# Redesigning a minibinder against a phage P1-related protein

The target is a phage P1-related protein from Bacillota.

Target sequence, possibly a single domain: MQNNCWLPCLEQFNDYAGDWGKYEAVLYEIFKRDFIDTKPNFEDKQVNIRRQPMVNDKEEAFIHITHQDYNKDGERLPDMRRCERIRWVRSFIEKYNCDSSQCSDCDGVKVWEEDKQPKWGGNRIHLLLEEERFMVVIERKNTYFQLVTAFYFEQDHSLRKKIRHYKNSATVIR

Starting minibinder: SELEENEKKSKELIAEANKLIEELEALLAKRGESLKGKKHEPEKDAGLVLHYIVSVAVLSHDPKKMGKEIEKLKKLIEEVAQ

Modelled complex:
């Protein structure tokens, strides 16, 4: 009962007998289905991905939602919490407006817009399900949105910081 | 041959990494039992173990990168064992 009724099942690495290649291939097929072969909408505008650059024959957008940032050794290793939640990224964009009043353990998805920062290409919409410690970020463009990233908050302080951003936002959508 | 020596080195590093991961998991389990009911985050411990399991799988064919990962794992084990 902890999960919401629309929240997809996790894609578990253990179901692939420790074979990262098989697991990553399945994650990429899901990504293609969800963002390339079809595309979600947000506020009646299409949500696109950046098709370039490619990293190991996959779009950088795929890497952002499945991998950690570069470490000190220049490696970008998988983020397993993100990988497990590959199906959640599109679902958050499409299903955030669910009626959470009927859920016992869920306050719904918090949605807010932050004004453009120096390194951003536009304002960023944050879709956070606090109870699941997962957030999707899309960027507003003139006629569409662009998927930026998704991440899982391992640390309580990082999640609390984002909740403060939500509470202090002038542009709360939900 | 150089190929046979490289394959042997990779297998040895994978075996070492897996042994260290088991040691880490055992240490985290002991720490979790001693901290029961306190500010312990068992899902964080499980995520840490899973991270290294996957890192070994990803790096299994690159002895140089595997060696670096093994050194990080050793350092973490020392920190947890304190």

Nothing here was tested at the bench: the structures and all effects on binding are a model's predictions.

## E to P at position 41

The first mutant changes E to P at position 41, in the binder's second helix. The starting design has no reliable placement on the target, so E41 has no known partner. With proline introduced, predicted binding holds steady. The placement remains uncertain, and the starting design stays as the template, the best design so far.

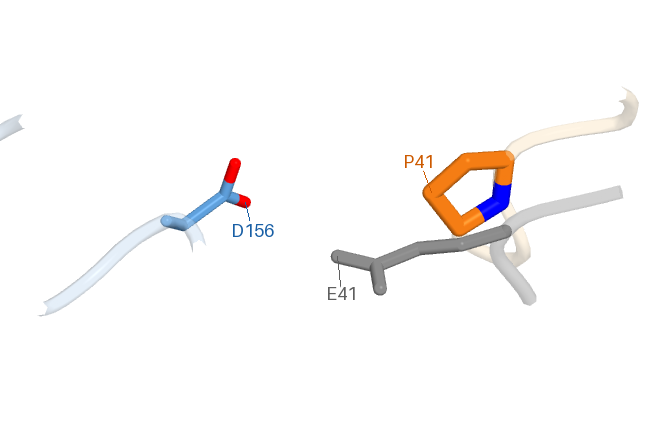
E to P at position 41 near target D156, with the old side chain gray, the new one orange and the target blue. These views use one predicted model apiece and draw its polar contacts as dashes; the text counts only contacts that most of the models share.

## H to K at position 61

Next comes H to K at position 61, a binder loop residue whose contacts are likewise unknown. Predicted affinity improves, and this mutant becomes the template. The binder now takes a definite position, yet K61 has no consistent target partner, so contacts don't explain the gain.

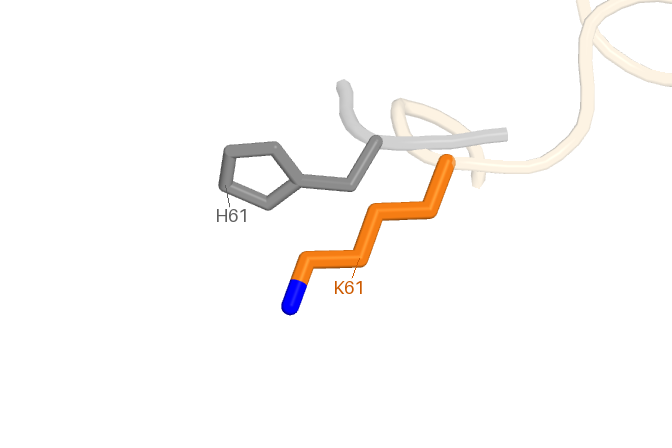
H to K at binder position 61, with no target residue close enough to draw.

## H to R at position 40

This mutant changes H to R at position 40, in helix 2, where the histidine makes no lasting contact. Relative to the template, it is predicted to bind better, and the change is kept. The reason is unclear: R40 finds no stable partner either, and binder L50 loses its packing against target F13.

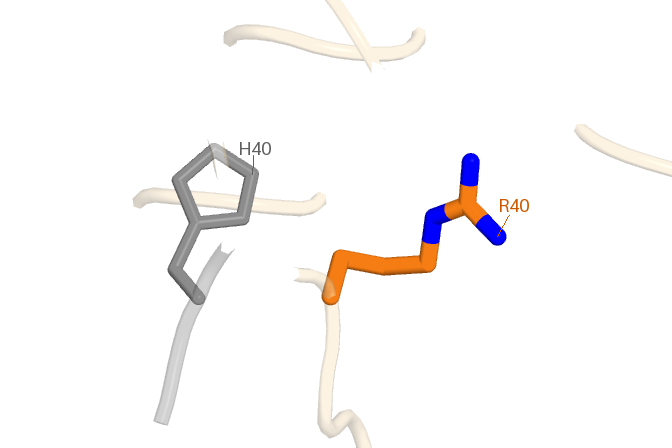
H to R at binder position 40, with no target residue in drawing range.

## K to G at position 65

In helix 3, binder K65 rests against target E75 and forms a salt bridge with it. When K to G at position 65 is introduced, predicted binding falls sharply, and the model can no longer place the binder reliably. Glycine offers neither charge nor packing surface and tends to destabilize helices, any of which could contribute. The lysine stays.

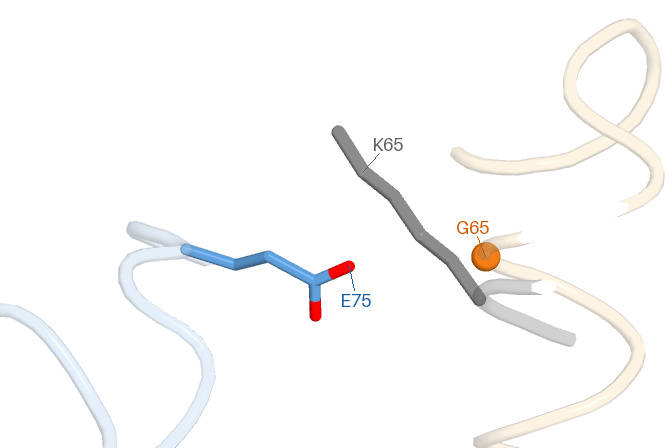
K to G at position 65, beside target E75.

## S to A at position 55

The change here is S to A at position 55, where the helix 2 serine grazes target L77. Predicted affinity worsens, so the serine is retained. Alanine grazes L77 too, and binder H51 gains a hydrogen bond to target Q68, leaving no obvious explanation for the loss.

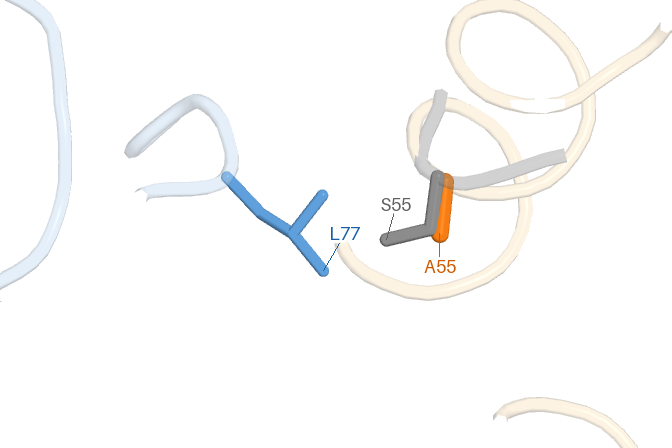
S to A at position 55, beside target L77.

## E to D at position 43, K to W at position 65

This mutant pairs E to D at position 43 with K to W at position 65. Binder E43 makes a backbone hydrogen bond with target R81, while K65 pairs with target E75. Compared with the template, the mutant is expected to bind far worse and is set aside. Its placement is uncertain. Tryptophan cannot replace the salt bridge, but aspartate, a poorer helix former than glutamate, may share the blame.

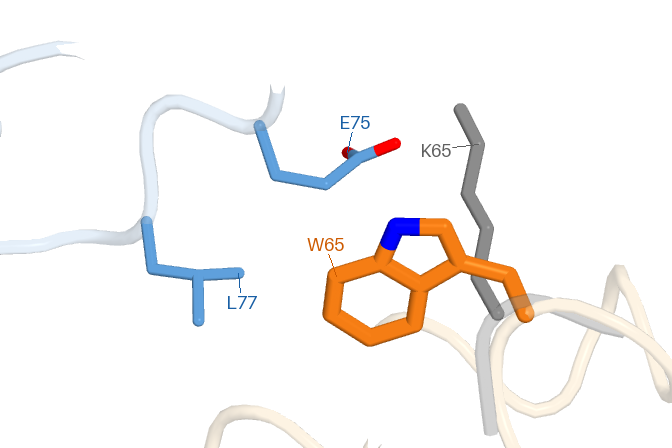
K to W at position 65, overlaid on the template's pose near target E75 and L77.

## A to Q at position 57

Binder A57, in helix 2, only brushes target G18 and W20. With A to Q at position 57, predicted binding improves greatly, giving a new template.

The glutamine hydrogen-bonds to the backbone of target G18 and W20 and lies against W20. Binder L50 regains its packing on target F13, and binder I53 joins it. Glutamine seems to have the reach and polar tip to engage backbone that alanine cannot, perhaps seating the neighboring helix turns as well.

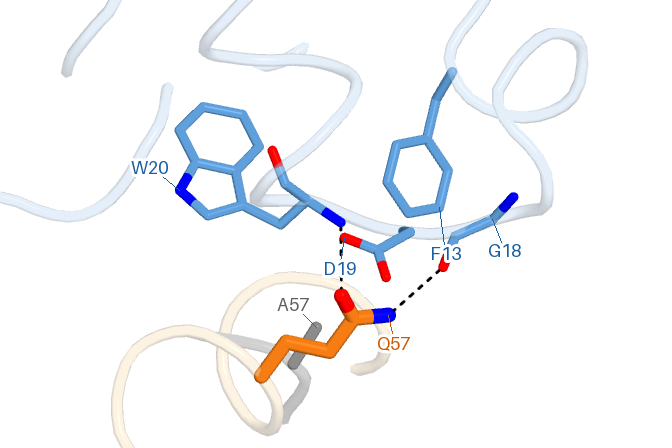
A to Q at position 57, among target F13, G18, D19 and W20.

## K to R at position 68

Next is K to R at position 68, where the helix 3 lysine lightly touches target D73. Predicted affinity is maintained, and the template is unchanged. Arginine makes the same glancing contact with the same charge, which probably explains the tie.

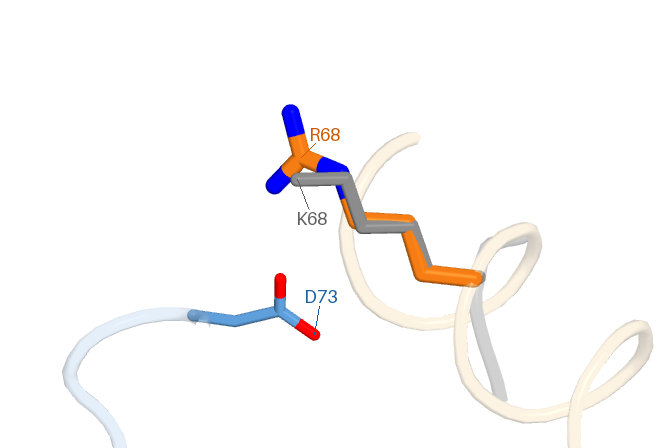
K to R at position 68, beside target D73.

## E to K at position 43, K to Y at position 68

This mutant combines E to K at position 43 with K to Y at position 68. The old residues make the backbone bond with target R81 and the light contact with target D73, respectively. The pair is predicted to bind worse than the template and is dropped.

Both contacts survive. Charge may be the issue, since one change puts a positive group near R81 and the other removes one near D73, but their effects can't be separated.

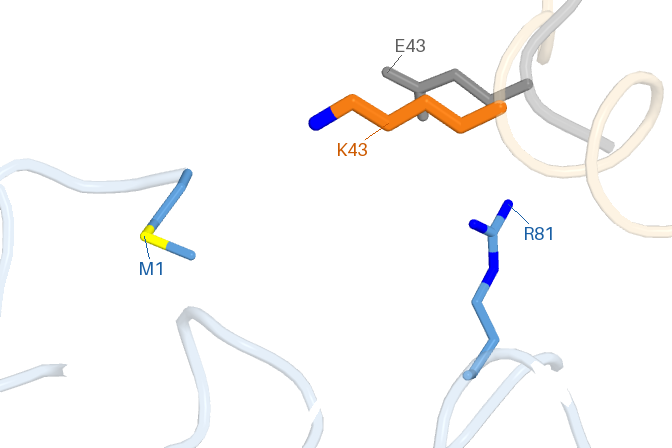
E to K at position 43, with target M1 and R81.

## Q to R at position 57, L to I at position 59

Binder Q57 holds the target backbone at G18 and W20, and binder L59 leans on target L77. When Q to R at position 57 and L to I at position 59 are introduced, predicted binding drops steeply, with no dependable pose. Arginine may be too long for the glutamine's site, or the branched isoleucine may fit poorly. Neither is kept.

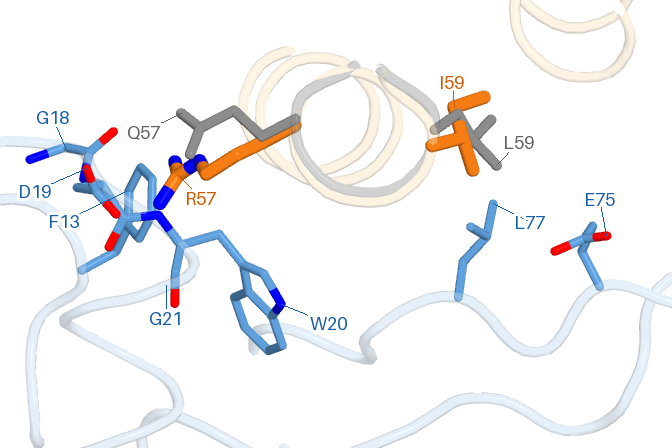
Q to R at position 57 and L to I at position 59, overlaid on the template's pose near target G18, W20 and L77.

## V to E at position 54

The next change is V to E at position 54, a helix 2 residue nestled against target F13, W20, P78 and M80. Predicted affinity is much worse, and the valine stays. The model loses confidence in the binder's placement, probably because burying a charge among these nonpolar side chains is costly.

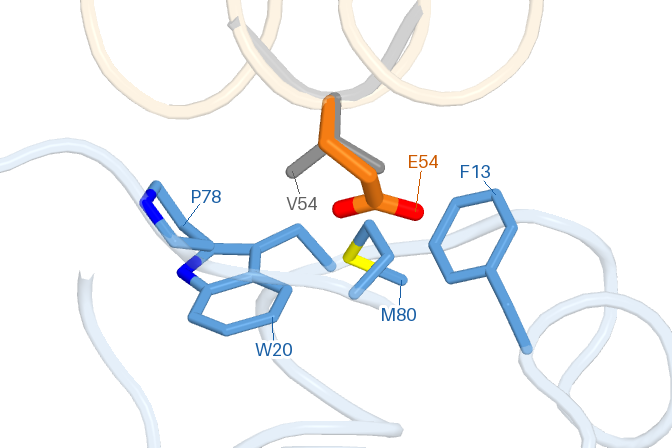
V to E at position 54, overlaid on the template's pose among target F13, W20, P78 and M80.

## V to A at position 58

One helix turn along, binder V58 sits against target W20 and P78. Relative to the template, V to A at position 58 is predicted to bind worse, and it is discarded.

Alanine keeps P78 but loses W20. Binder S55 now packs against target L77, but the E43 bond to target R81 and the K65 salt bridge to target E75 disappear, and binder E69 approaches the like-charged E75. The smaller side chain may let the binder shift out of position.

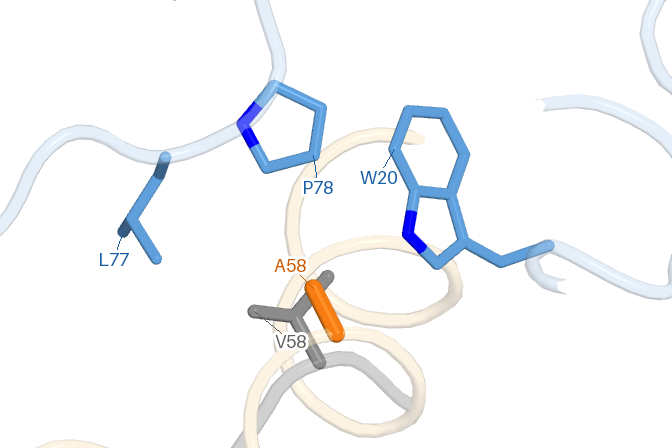
V to A at position 58, with target W20, L77 and P78.

## Q to N at position 57, L to D at position 59

This mutant changes Q to N at position 57 and L to D at position 59, replacing the partners of target G18 and W20 and of target L77. With both in place, predicted binding declines severely, and the template stands. No trustworthy pose emerges. Asparagine may fall short of the target backbone, and aspartate is a poor match for a leucine, though neither is tested alone.

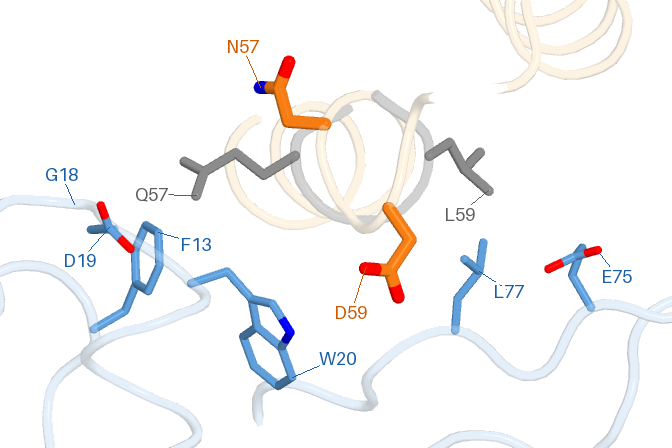
Q to N at position 57 and L to D at position 59, overlaid on the template's pose near target G18, W20 and L77.

## V to M at position 58

Here the valine touching target W20 and P78 is lengthened, with V to M at position 58. Predicted affinity worsens greatly, so valine remains. Methionine keeps both contacts and adds target L77, so more contact does not guarantee a better design. Together with the alanine mutant, this suggests a site that suits valine's compact, branched shape.

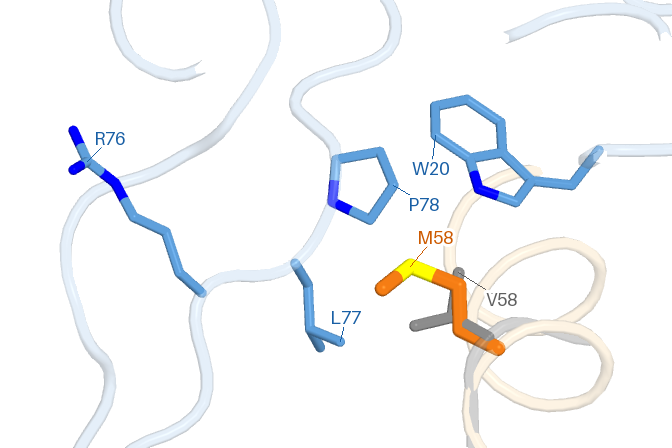
V to M at position 58, with target W20, R76, L77 and P78.

## Q to P at position 57, K to E at position 65

This mutant carries Q to P at position 57 and K to E at position 65, whose old side chains bond to the target's G18 and W20 backbone and to its E75, respectively. It is expected to bind far worse than the template and is not kept. Its pose is unresolved. Either change could be responsible: proline disrupts helices and lacks glutamine's amide, while glutamate should repel E75.

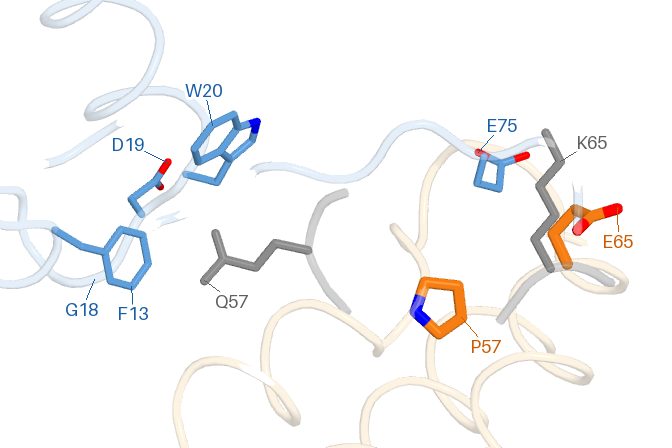
Q to P at position 57 and K to E at position 65, overlaid on the template's pose near target G18, W20 and E75.

## K to Y at position 65

The lysine that packs and pairs with target E75 is now changed alone, K to Y at position 65. With tyrosine introduced, predicted binding declines, and the lysine is retained. The ring still lies against E75, but the salt bridge is gone, as is binder E43's bond to target R81. Every mutant lacking this lysine fares worse, suggesting that its charge matters.

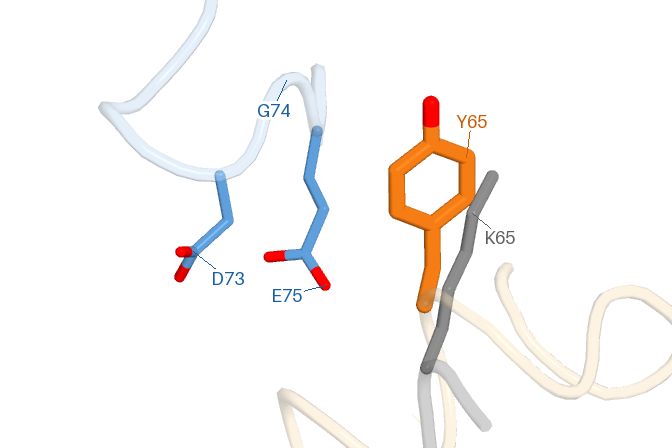
K to Y at position 65, with target D73, G74 and E75.

## P to Q at position 42, A to Q at position 46

This mutant changes P to Q at position 42 and A to Q at position 46, two helix 2 residues without consistent target contacts. Predicted affinity improves, and both changes enter the template.

Q42 still has no regular partner, Q46 skims target R81, and binder R40 gains a salt bridge with target E154. Removing proline may let the helix present R40 better, but neither change can be credited individually.

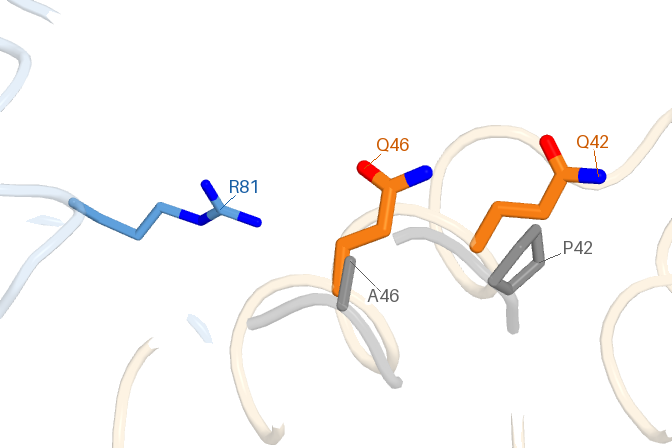
P to Q at position 42 and A to Q at position 46, with target R81.

## The resulting design

The best design overall is this last mutant. It carries H to R at position 40, P to Q at 42, A to Q at 46, A to Q at 57 and H to K at 61. It is predicted to bind far better than the start, with a confidently modelled interface.

Final sequence: SELEENEKKSKELIAEANKLIEELEALLAKRGESLKGKKREQEKDQGLVLHYIVSVQVLSKDPKKMGKEIEKLKKLIEEVAQ

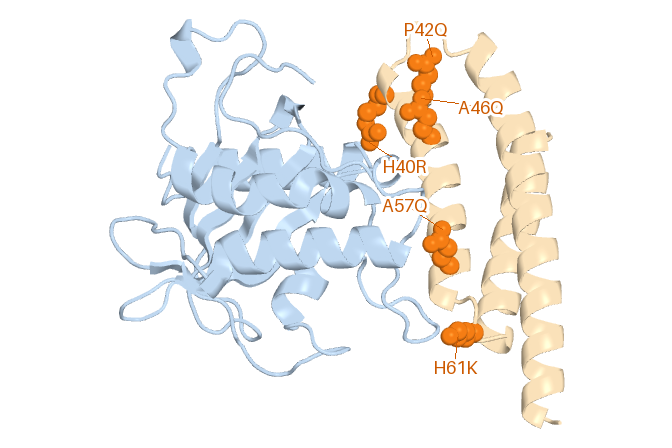
The final complex, with the target pale blue, the binder pale orange and side chains that differ from the start as orange spheres.

## What this target wants

The predictions favor a nonpolar face on binder helix 2. L50, I53, V54 and V58 together cover the target's F13, W20, P78 and M80, while binder H51 and L59 rest on target L77. Valine is preferred over glutamate at position 54, and over both smaller alanine and longer methionine at 58. Beside this patch, glutamine at 57 bonds to the target backbone at G18 and W20 and gives the largest predicted gain.

On helix 3, the predictions favor positive charges facing the target's acidic loop. K65 pairs with target E75, and K68 and K72 with target D73, though arginine does about as well at 68 and position 72 is untested. At the start of helix 2, R40 bonds to target E154 despite lying against the like-charged target R133, and E43 makes a backbone bond with target R81. The modelled results also support K61, S55 and the Q42 and Q46 pair, for less evident reasons.

The changes to avoid, by these predictions, are putting a charge at position 54, resizing the valine at 58 and giving up the lysine at 65. Replacing Q57 or L59 also looks risky, though those replacements were only tried in pairs of changes.